Researcher: The target is a short chain dehydrogenase-like domain-containing protein from Sphingomonas, possibly just one domain of it: MRLILSERDDIAACVRDARARLGTDDSLVVVIRESSDSLFAARARALIAPLAIEAAPLTRINAVLSHNGARAADVEAAISYLETALSTTGQIVEIR

The starting binder is a nanobody, numbered sequentially along its chain rather than by an antibody scheme: QVQLVESGGGLVQAGASLRLSCAASGSSVGRPFALMGWYRQAPGKQRELVAAILIGAGNTNYADSVKGRFTISRDRAKNMVYLQMNSLKPEDTAVYYCNFRDLLSRDGEESWGQGTQVTVSS

Predicted structure:
């Protein structure tokens, strides 16, 4: 499952709500776009590891942070990798 | 530094097939986040993604306009990436460029091939 967040979202609440909808899926990739709100980006970076610990071992939670100017192909490749990387959780891949 | 050489372009009629090849050489091409792929540029248009593959993991991505017709693949032993182009249309006419990018490189390590022309006549 892919969860796209905006700067107005409560990150932890949205992630926990998405986990409740996963069904039999064991992977959640949080997609975070760079925003002018530096506090949102800092919170997003800080929350992925604790949320992944909370979800382990049943669910892997990883994130892609897409910086301004990042190519869609590069972002998609990172998301696709994290969706299939069975030993990877709590990681943030930053695409510039 | 990775160097890229494309081959396999040409002139074909609509409905035909072509296979593009990209040979990669240089330092390390086996990195887990090494992304290779094909972009194309028609006259007067911007360069656009066609297909990409993670060399290590094998994950693929395609532009919507080519899904079901084009297939990207790799030969890791030969450091080759291939684009099989089936059911070619005049709209596929472009210069096709091979691209390499290390997604984890903070220095933006990226390489482009010289381009190979594909022309599809009606």
């Amino acid at each position: 499952m892919r969860l796209i967040l905006s700067e107005r979202d409560d990150i932890a609440a949205c992630v926990r709500d998405a986990r409740a909808r996963l069904g039999t899926d064991d992977s959640l990739v949080v997609v975070i776009r760079e925003s002018s709100d530096s506090l949102f980006a800092a919170r997003a970076r800080a929350l992925i590891a604790p949320l992944a610990i909370e979800a382990a071992p049943l669910t892997r939670i990883n994130a892609v942070l897409s910086h301004n100017g990042a190519r869609a192909a590069d972002v998609e490749a990172a998301i696709s990798y994290l969706e299939t990387a069975l030993s990877t959780t709590g990681q943030i891949v930053e695409i510039r | 530094q990775v160097q890229l050489v494309e081959s396999g372009g040409g002139l074909v009629q609509a409905g035909a097939s072509l296979r593009l090849s990209c040979a990669a050489s240089g330092s390390s091409v086996g990195r887990p986040f090494a992304l290779m792929g094909w972009y194309r540029q028609a006259p007067g248009k911007q360069r656009e993604l066609v297909a990409a593959i993670l060399i290590g993991a094998g994950n693929t991505n395609y532009a919507d306009s080519v899904k079901g017709r084009f297939t990207i693949s790799r030969d890791r032993a030969k450091n080759m990436v291939y684009l099989q182009m089936n059911s070619l249309k005049p709209e596929d006419t472009a210069v096709y460029y091979c691209n390499f990018r290390d997604l984890l490189s903070r220095d933006g390590e990226e390489s482009w091939g010289q381009g190979t022309q594909v022309t599809v006549s009606s």

Which site are we discussing?

Modeller: A patch of the target made of helical residues A73, D74, E76, A77, A78, S80, Y81 and T84, strand residues V93, E94 and I95, and loop residues R71 and R96. All structures and binding changes here are computational predictions, not observations. Each mutant is compared with the template, the best design so far. At first that is the starting nanobody, which has no reliable docking position.

Researcher: What does L103→T/R106→K do in CDR3?

Modeller: It scores below the template. Position 103 becomes smaller and more polar while 106 stays positive, but neither design docks convincingly, so contacts cannot explain the difference.

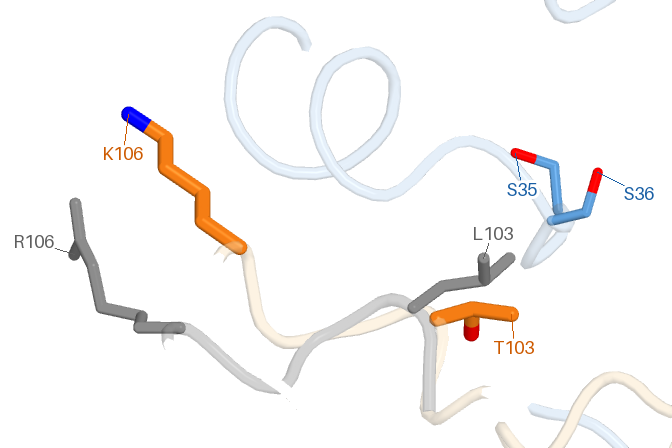
L103→T/R106→K near target S35 and S36, with the old binder laid onto the new pose, old side chains gray, new ones orange and target residues blue. The close-ups each come from a single predicted structure, whose polar contacts are dashed; the text counts only contacts that most of the models share.

Researcher: And G30→F/A57→F?

Modeller: This pair is predicted to diminish binding. It adds aromatic bulk to CDR1 and CDR2, yet the nanobody still finds no dependable pose, and the cause of the decline is unclear.

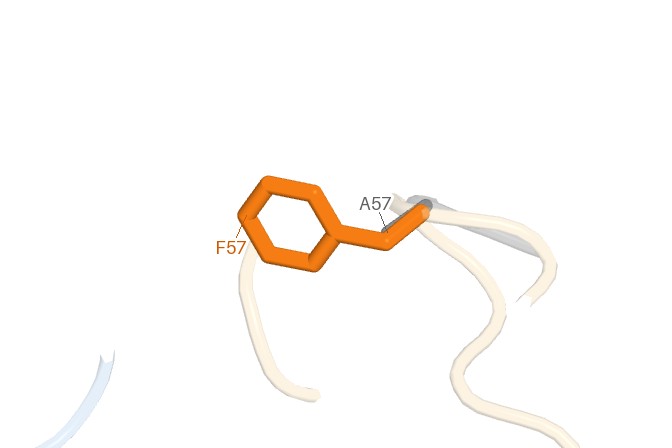
A57→F, with the old binder laid onto the new pose and no target residue near enough to draw.

Researcher: How about L35→K/L54→V?

Modeller: That is predicted to be deleterious too. CDR1 exchanges a hydrophobic side chain for a charged one and CDR2 gets a shorter one. Docking remains uncertain, so we keep the starting sequence.

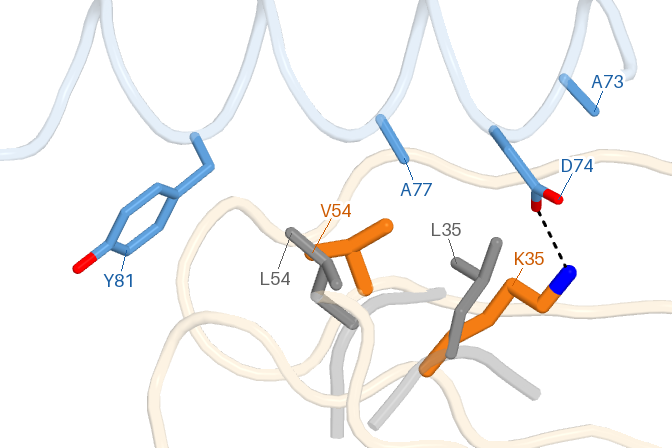
L35→K/L54→V with target A73, D74, A77 and Y81.

Researcher: What happens with I55→L/L103→I?

Modeller: The modelled interface improves greatly, and this mutant becomes the template. A defined pose appears, with I103 resting against target D74 and I95, while L55 in CDR2 makes no lasting contact. Isoleucine is as hydrophobic as leucine but branches closer to the backbone, which may suit this spot between helix and strand. That makes 103 the likelier contributor, though the replacements are not separated.

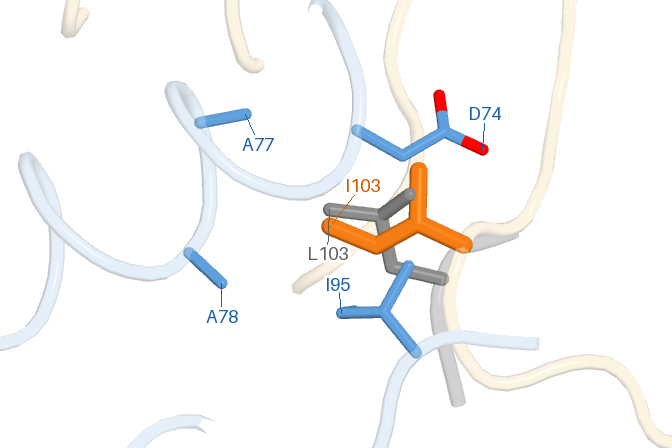
L103→I with target D74, A77, A78 and I95.

Researcher: What about G30→Y/G56→R/R106→P?

Modeller: It is predicted to boost binding, and all three replacements carry forward. The binder's R106 lies close to target R96, so proline plausibly relieves repulsion between positive charges, and it may also stiffen CDR3. None of the new side chains touches the target consistently, and Y30 or R56 could contribute indirectly.

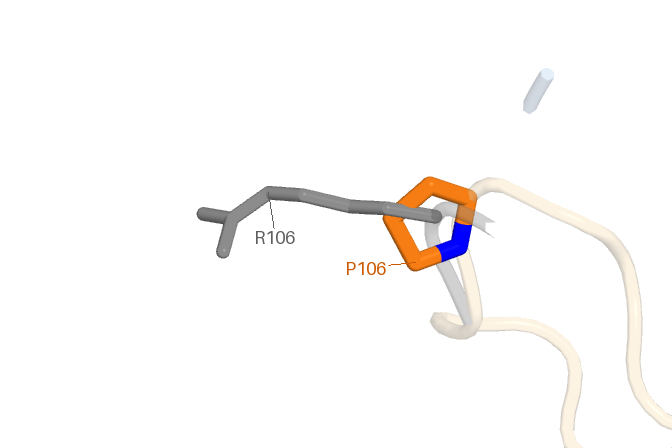
R106→P, with no target residue within drawing range.

Researcher: And S28→G/V29→I in CDR1?

Modeller: This scores above the template and takes its place. Neither position has a stable contact before or after. Elsewhere, binder L35 gains packing against target A73 and P106 against target R96, while L54 loses target Y81. A more flexible glycine beside a larger hydrophobic residue may reshape the loop and adjust how the nanobody sits.

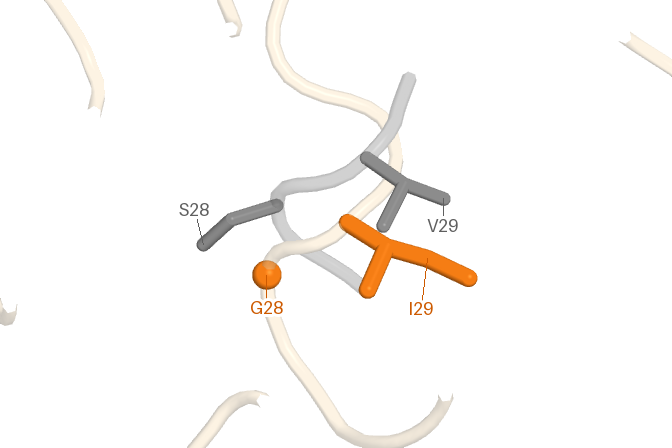
S28→G/V29→I, with no target residue close enough to show.

Researcher: How does L35→W/I103→L fare?

Modeller: The modelled interface deteriorates sharply, and the defined pose is gone. In the template, L35 covers target A73 and A77, and I103 nestles among target D74, A77, A78 and I95. Tryptophan may be too bulky where the helix approaches so closely, and leucine restores the side chain of the poorly docked start. Either could be responsible.

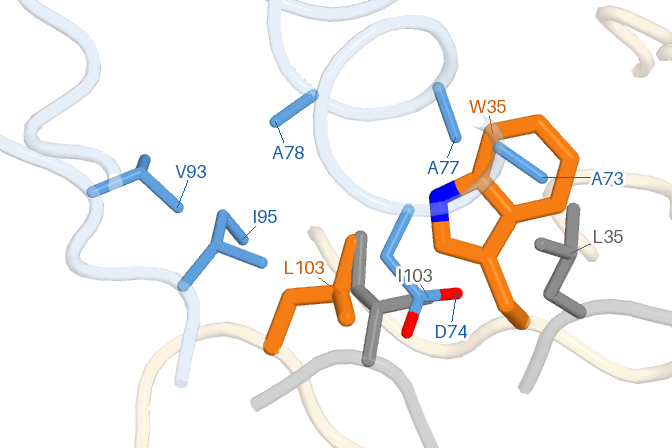
L35→W/I103→L with target A73, D74, A77, A78 and I95.

Researcher: What of N99→W/R101→K/I103→Q, all in CDR3?

Modeller: It scores far below the template and no longer docks reliably. N99 has no regular contact to lose, but R101 forms a salt bridge with target D74 and lies against target R71 despite their like charges. Lysine keeps the charge, whereas glutamine brings a polar amide to the largely nonpolar patch under I103. That is a plausible cause, as is the added bulk at 99.

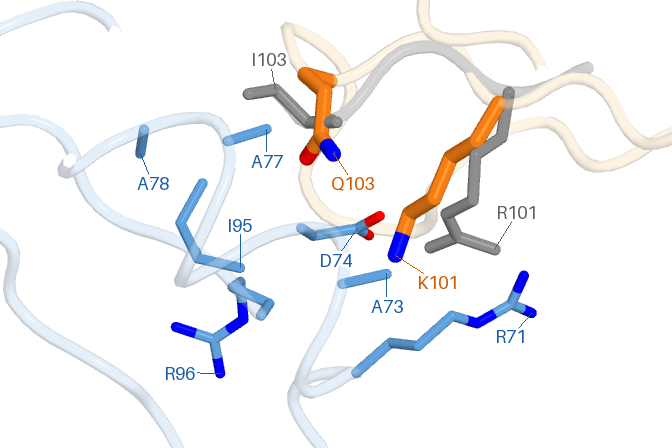
R101→K/I103→Q laid onto the template's pose, with target R71, D74, A77, A78 and I95.

Researcher: And L54→A/I103→N?

Modeller: The pair is predicted to be strongly deleterious, with no trustworthy pose. The template's L54 leans on target A77, which I103 also touches. Alanine has little reach and asparagine is polar, so together they probably strip hydrophobic cover from the helix.

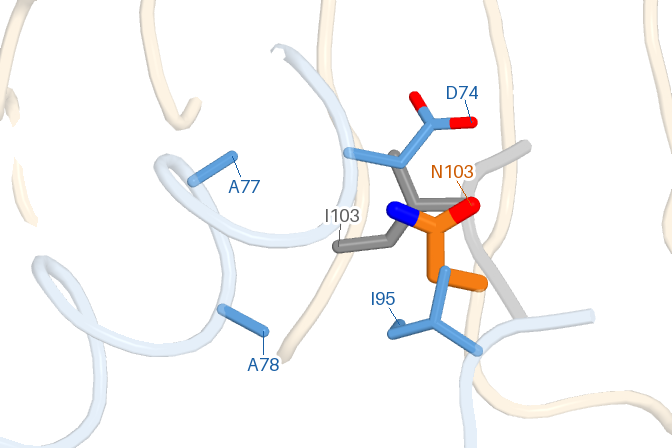
I103→N with target D74, A77, A78 and I95.

Researcher: What does I103→R/E110→D give?

Modeller: It is predicted to diminish binding greatly, and docking becomes uncertain. Arginine might seem a partner for target D74, but it would also place a long, charged side chain against the alanines and I95. Meanwhile, aspartate shortens the CDR3 side chain that forms a salt bridge with target R71. Their separate effects are unknown.

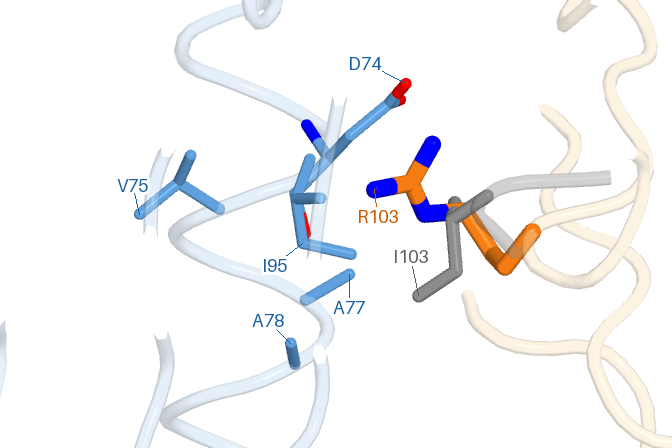
I103→R laid onto the template's pose, with target D74, V75, A77, A78 and I95.

Researcher: How about F33→R/L54→I/I103→V?

Modeller: The mutant falls far below the template in score and has no settled pose. F33 in CDR1 gives up the aromatic ring that meets target Y81. The other replacements stay hydrophobic, but they alter the branching over target A77 and shorten the side chain by target I95. Shape may therefore matter, although the new charge at 33 could also explain the loss.

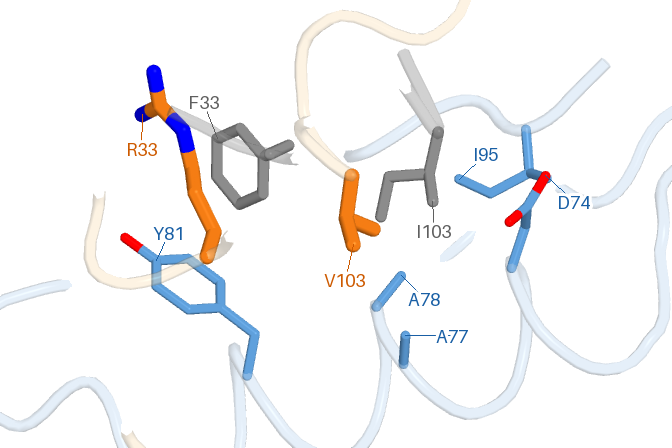
F33→R/I103→V with target D74, A77, A78, Y81 and I95.

Researcher: And L54→I/N61→R in CDR2?

Modeller: The modelled interface deteriorates badly, leaving no credible pose. The template's N61 sits against target E76, so arginine looks complementary in charge, but any attraction fails to rescue this mutant. It may be too long, or isoleucine at 54 may fit target A77 poorly.

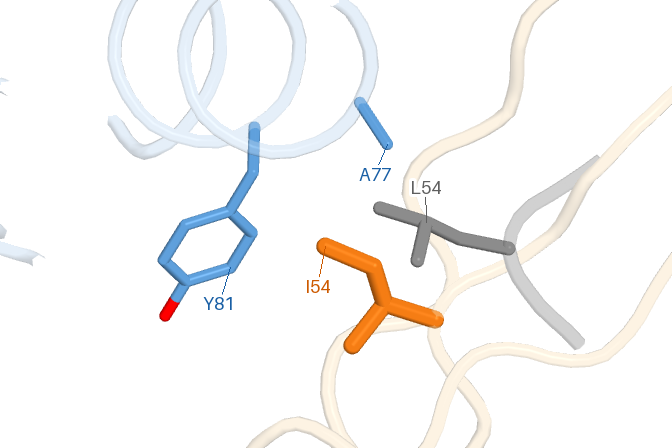
L54→I with target A77 and Y81.

Researcher: What happens with L35→F/N59→F?

Modeller: A large loss of binding is predicted, and the docking position is again unresolved. N59 in CDR2 hydrogen-bonds to the backbone and side chain of target S80 and to target T84. A phenylalanine side chain cannot make those bonds, and another at 35 may crowd target A73 and A77.

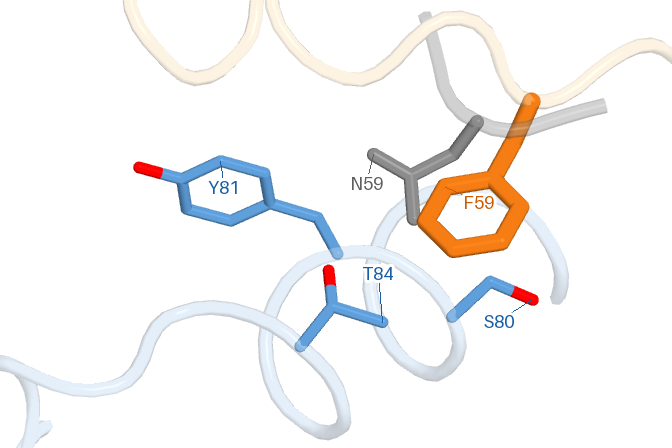
N59→F with target S80, Y81 and T84.

Researcher: What about F33→P/R101→N?

Modeller: This is predicted to be highly deleterious, and the pose does not hold. Asparagine cannot supply the salt bridge to target D74. Proline removes the aromatic contact with target Y81 and constrains the CDR1 backbone, so both replacements are suspects.

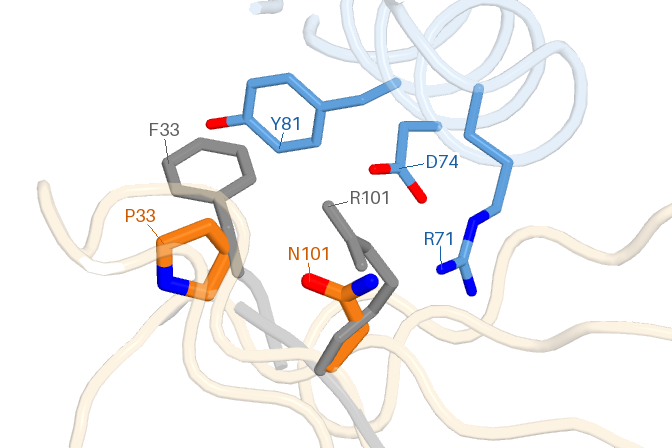
F33→P/R101→N laid onto the template's pose, with target R71, D74 and Y81.

Researcher: And F33→G/R101→K?

Modeller: It is predicted to be neutral, so the template stays. K101 keeps the salt bridge to target D74 and remains near target R71, while G33 lets go of target Y81. Binder Y39 gains a hydrogen bond to target R71, and L54 reaches target S80. In exchange, L35 loses target A73, A57 loses target Y81, and N59 loses its bond to the target S80 backbone. The ring at 33 thus seems dispensable here, and lysine alone is unlikely to explain the earlier N99→W/R101→K/I103→Q result.

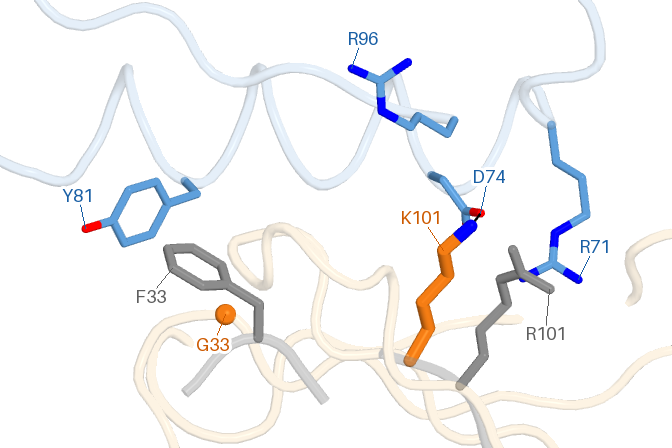
F33→G/R101→K with target R71, D74, Y81 and R96.

Researcher: How does L54→M/E110→D fare?

Modeller: It scores well below the template, a large drop, even though M54 still touches target A77 and D110 still pairs with target R71. The differences lie elsewhere. Binder N59 trades its bonds to target T84 and the S80 backbone for one to the A77 backbone, and L35 loses target A73. I infer that the changed side-chain lengths shift the nanobody along the helix, so preserving local contacts is not enough.

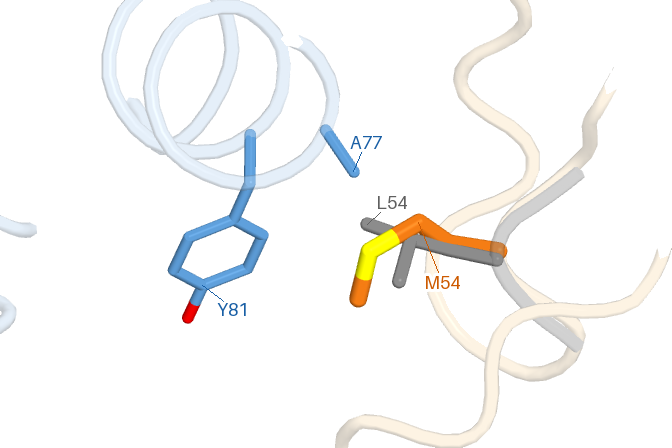
L54→M with target A77 and Y81.

Researcher: What does R101→N/I103→F do?

Modeller: The modelled interface deteriorates severely, and no reliable pose remains. The positive partner for target D74 disappears, and a broad ring replaces the compact isoleucine beside target A78 and I95. Charge loss, crowding or both could account for it.

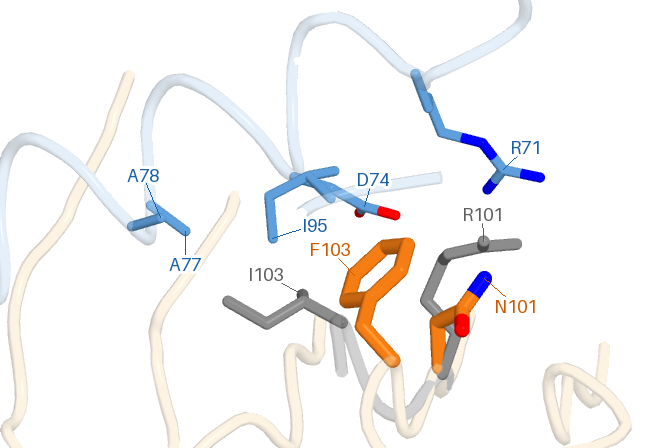
R101→N/I103→F laid onto the template's pose, with target R71, D74, A77, A78 and I95.

Researcher: And L104→W/P106→R in CDR3?

Modeller: This is predicted to diminish binding substantially. L104 only grazes target V93, E94 and I95, whereas W104 rests on V93. R106 touches target R96 as proline does, but brings back the like-charge pairing. Binder N99 gains a hydrogen bond to target R71, and L35 loses target A73. Repulsion at 106 fits the earlier gain when that arginine is removed, though tryptophan may share the blame.

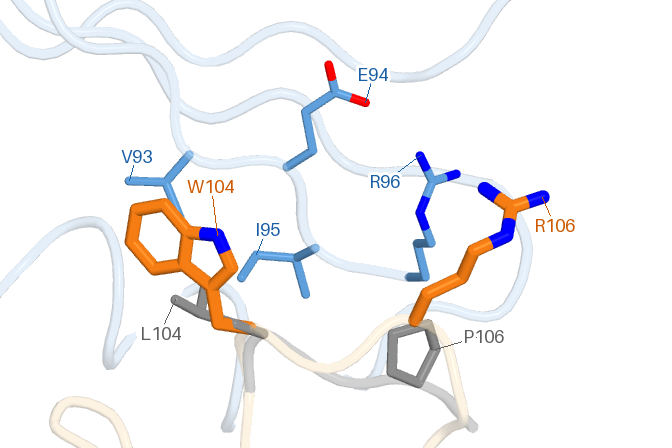
L104→W/P106→R with target V93, E94, I95 and R96.

Researcher: Which design is best overall?

Modeller: The template carrying S28→G/V29→I/G30→Y/I55→L/G56→R/L103→I/R106→P. It scores far above the start, with moderate confidence in its predicted interface. Its sequence is: QVQLVESGGGLVQAGASLRLSCAASGSGIYRPFALMGWYRQAPGKQRELVAAILLRAGNTNYADSVKGRFTISRDRAKNMVYLQMNSLKPEDTAVYYCNFRDILSPDGEESWGQGTQVTVSS

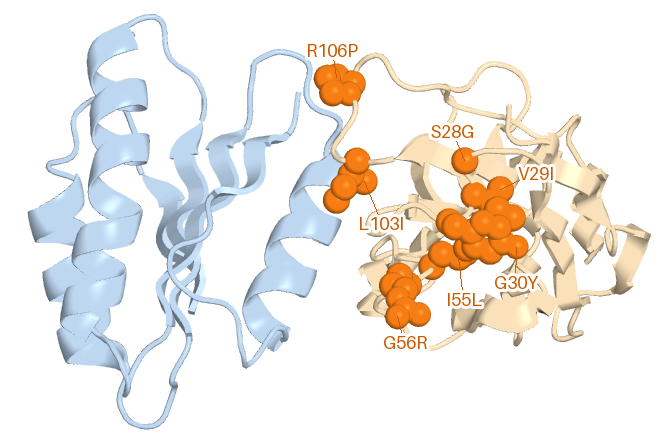
The whole final complex, with the target pale blue, the binder pale orange and side chains that differ from the start as orange spheres.

Researcher: So what does this target want from a binder?

Modeller: The predictions favor closely fitted aliphatic side chains over its alanine-rich helix: isoleucine at binder 103, spanning target D74, A77, A78 and I95, and leucines at 35 and 54 around target A77. Around these, they favor arginine or lysine at 101 for target D74, glutamate at 110 for target R71, asparagine at 59 for target S80 and T84, and an uncharged residue such as proline at 106 beside target R96. Binder N61 meets target E76, and A57 and F33 meet target Y81, though F33 appears less essential.

They argue against aromatic bulk at 35 or 59, reshaping 54 or 103, losing the charge at 101, and placing arginine at 106. Every mutant combines replacements, so these preferences are inferences from recurring patterns and modelled contacts.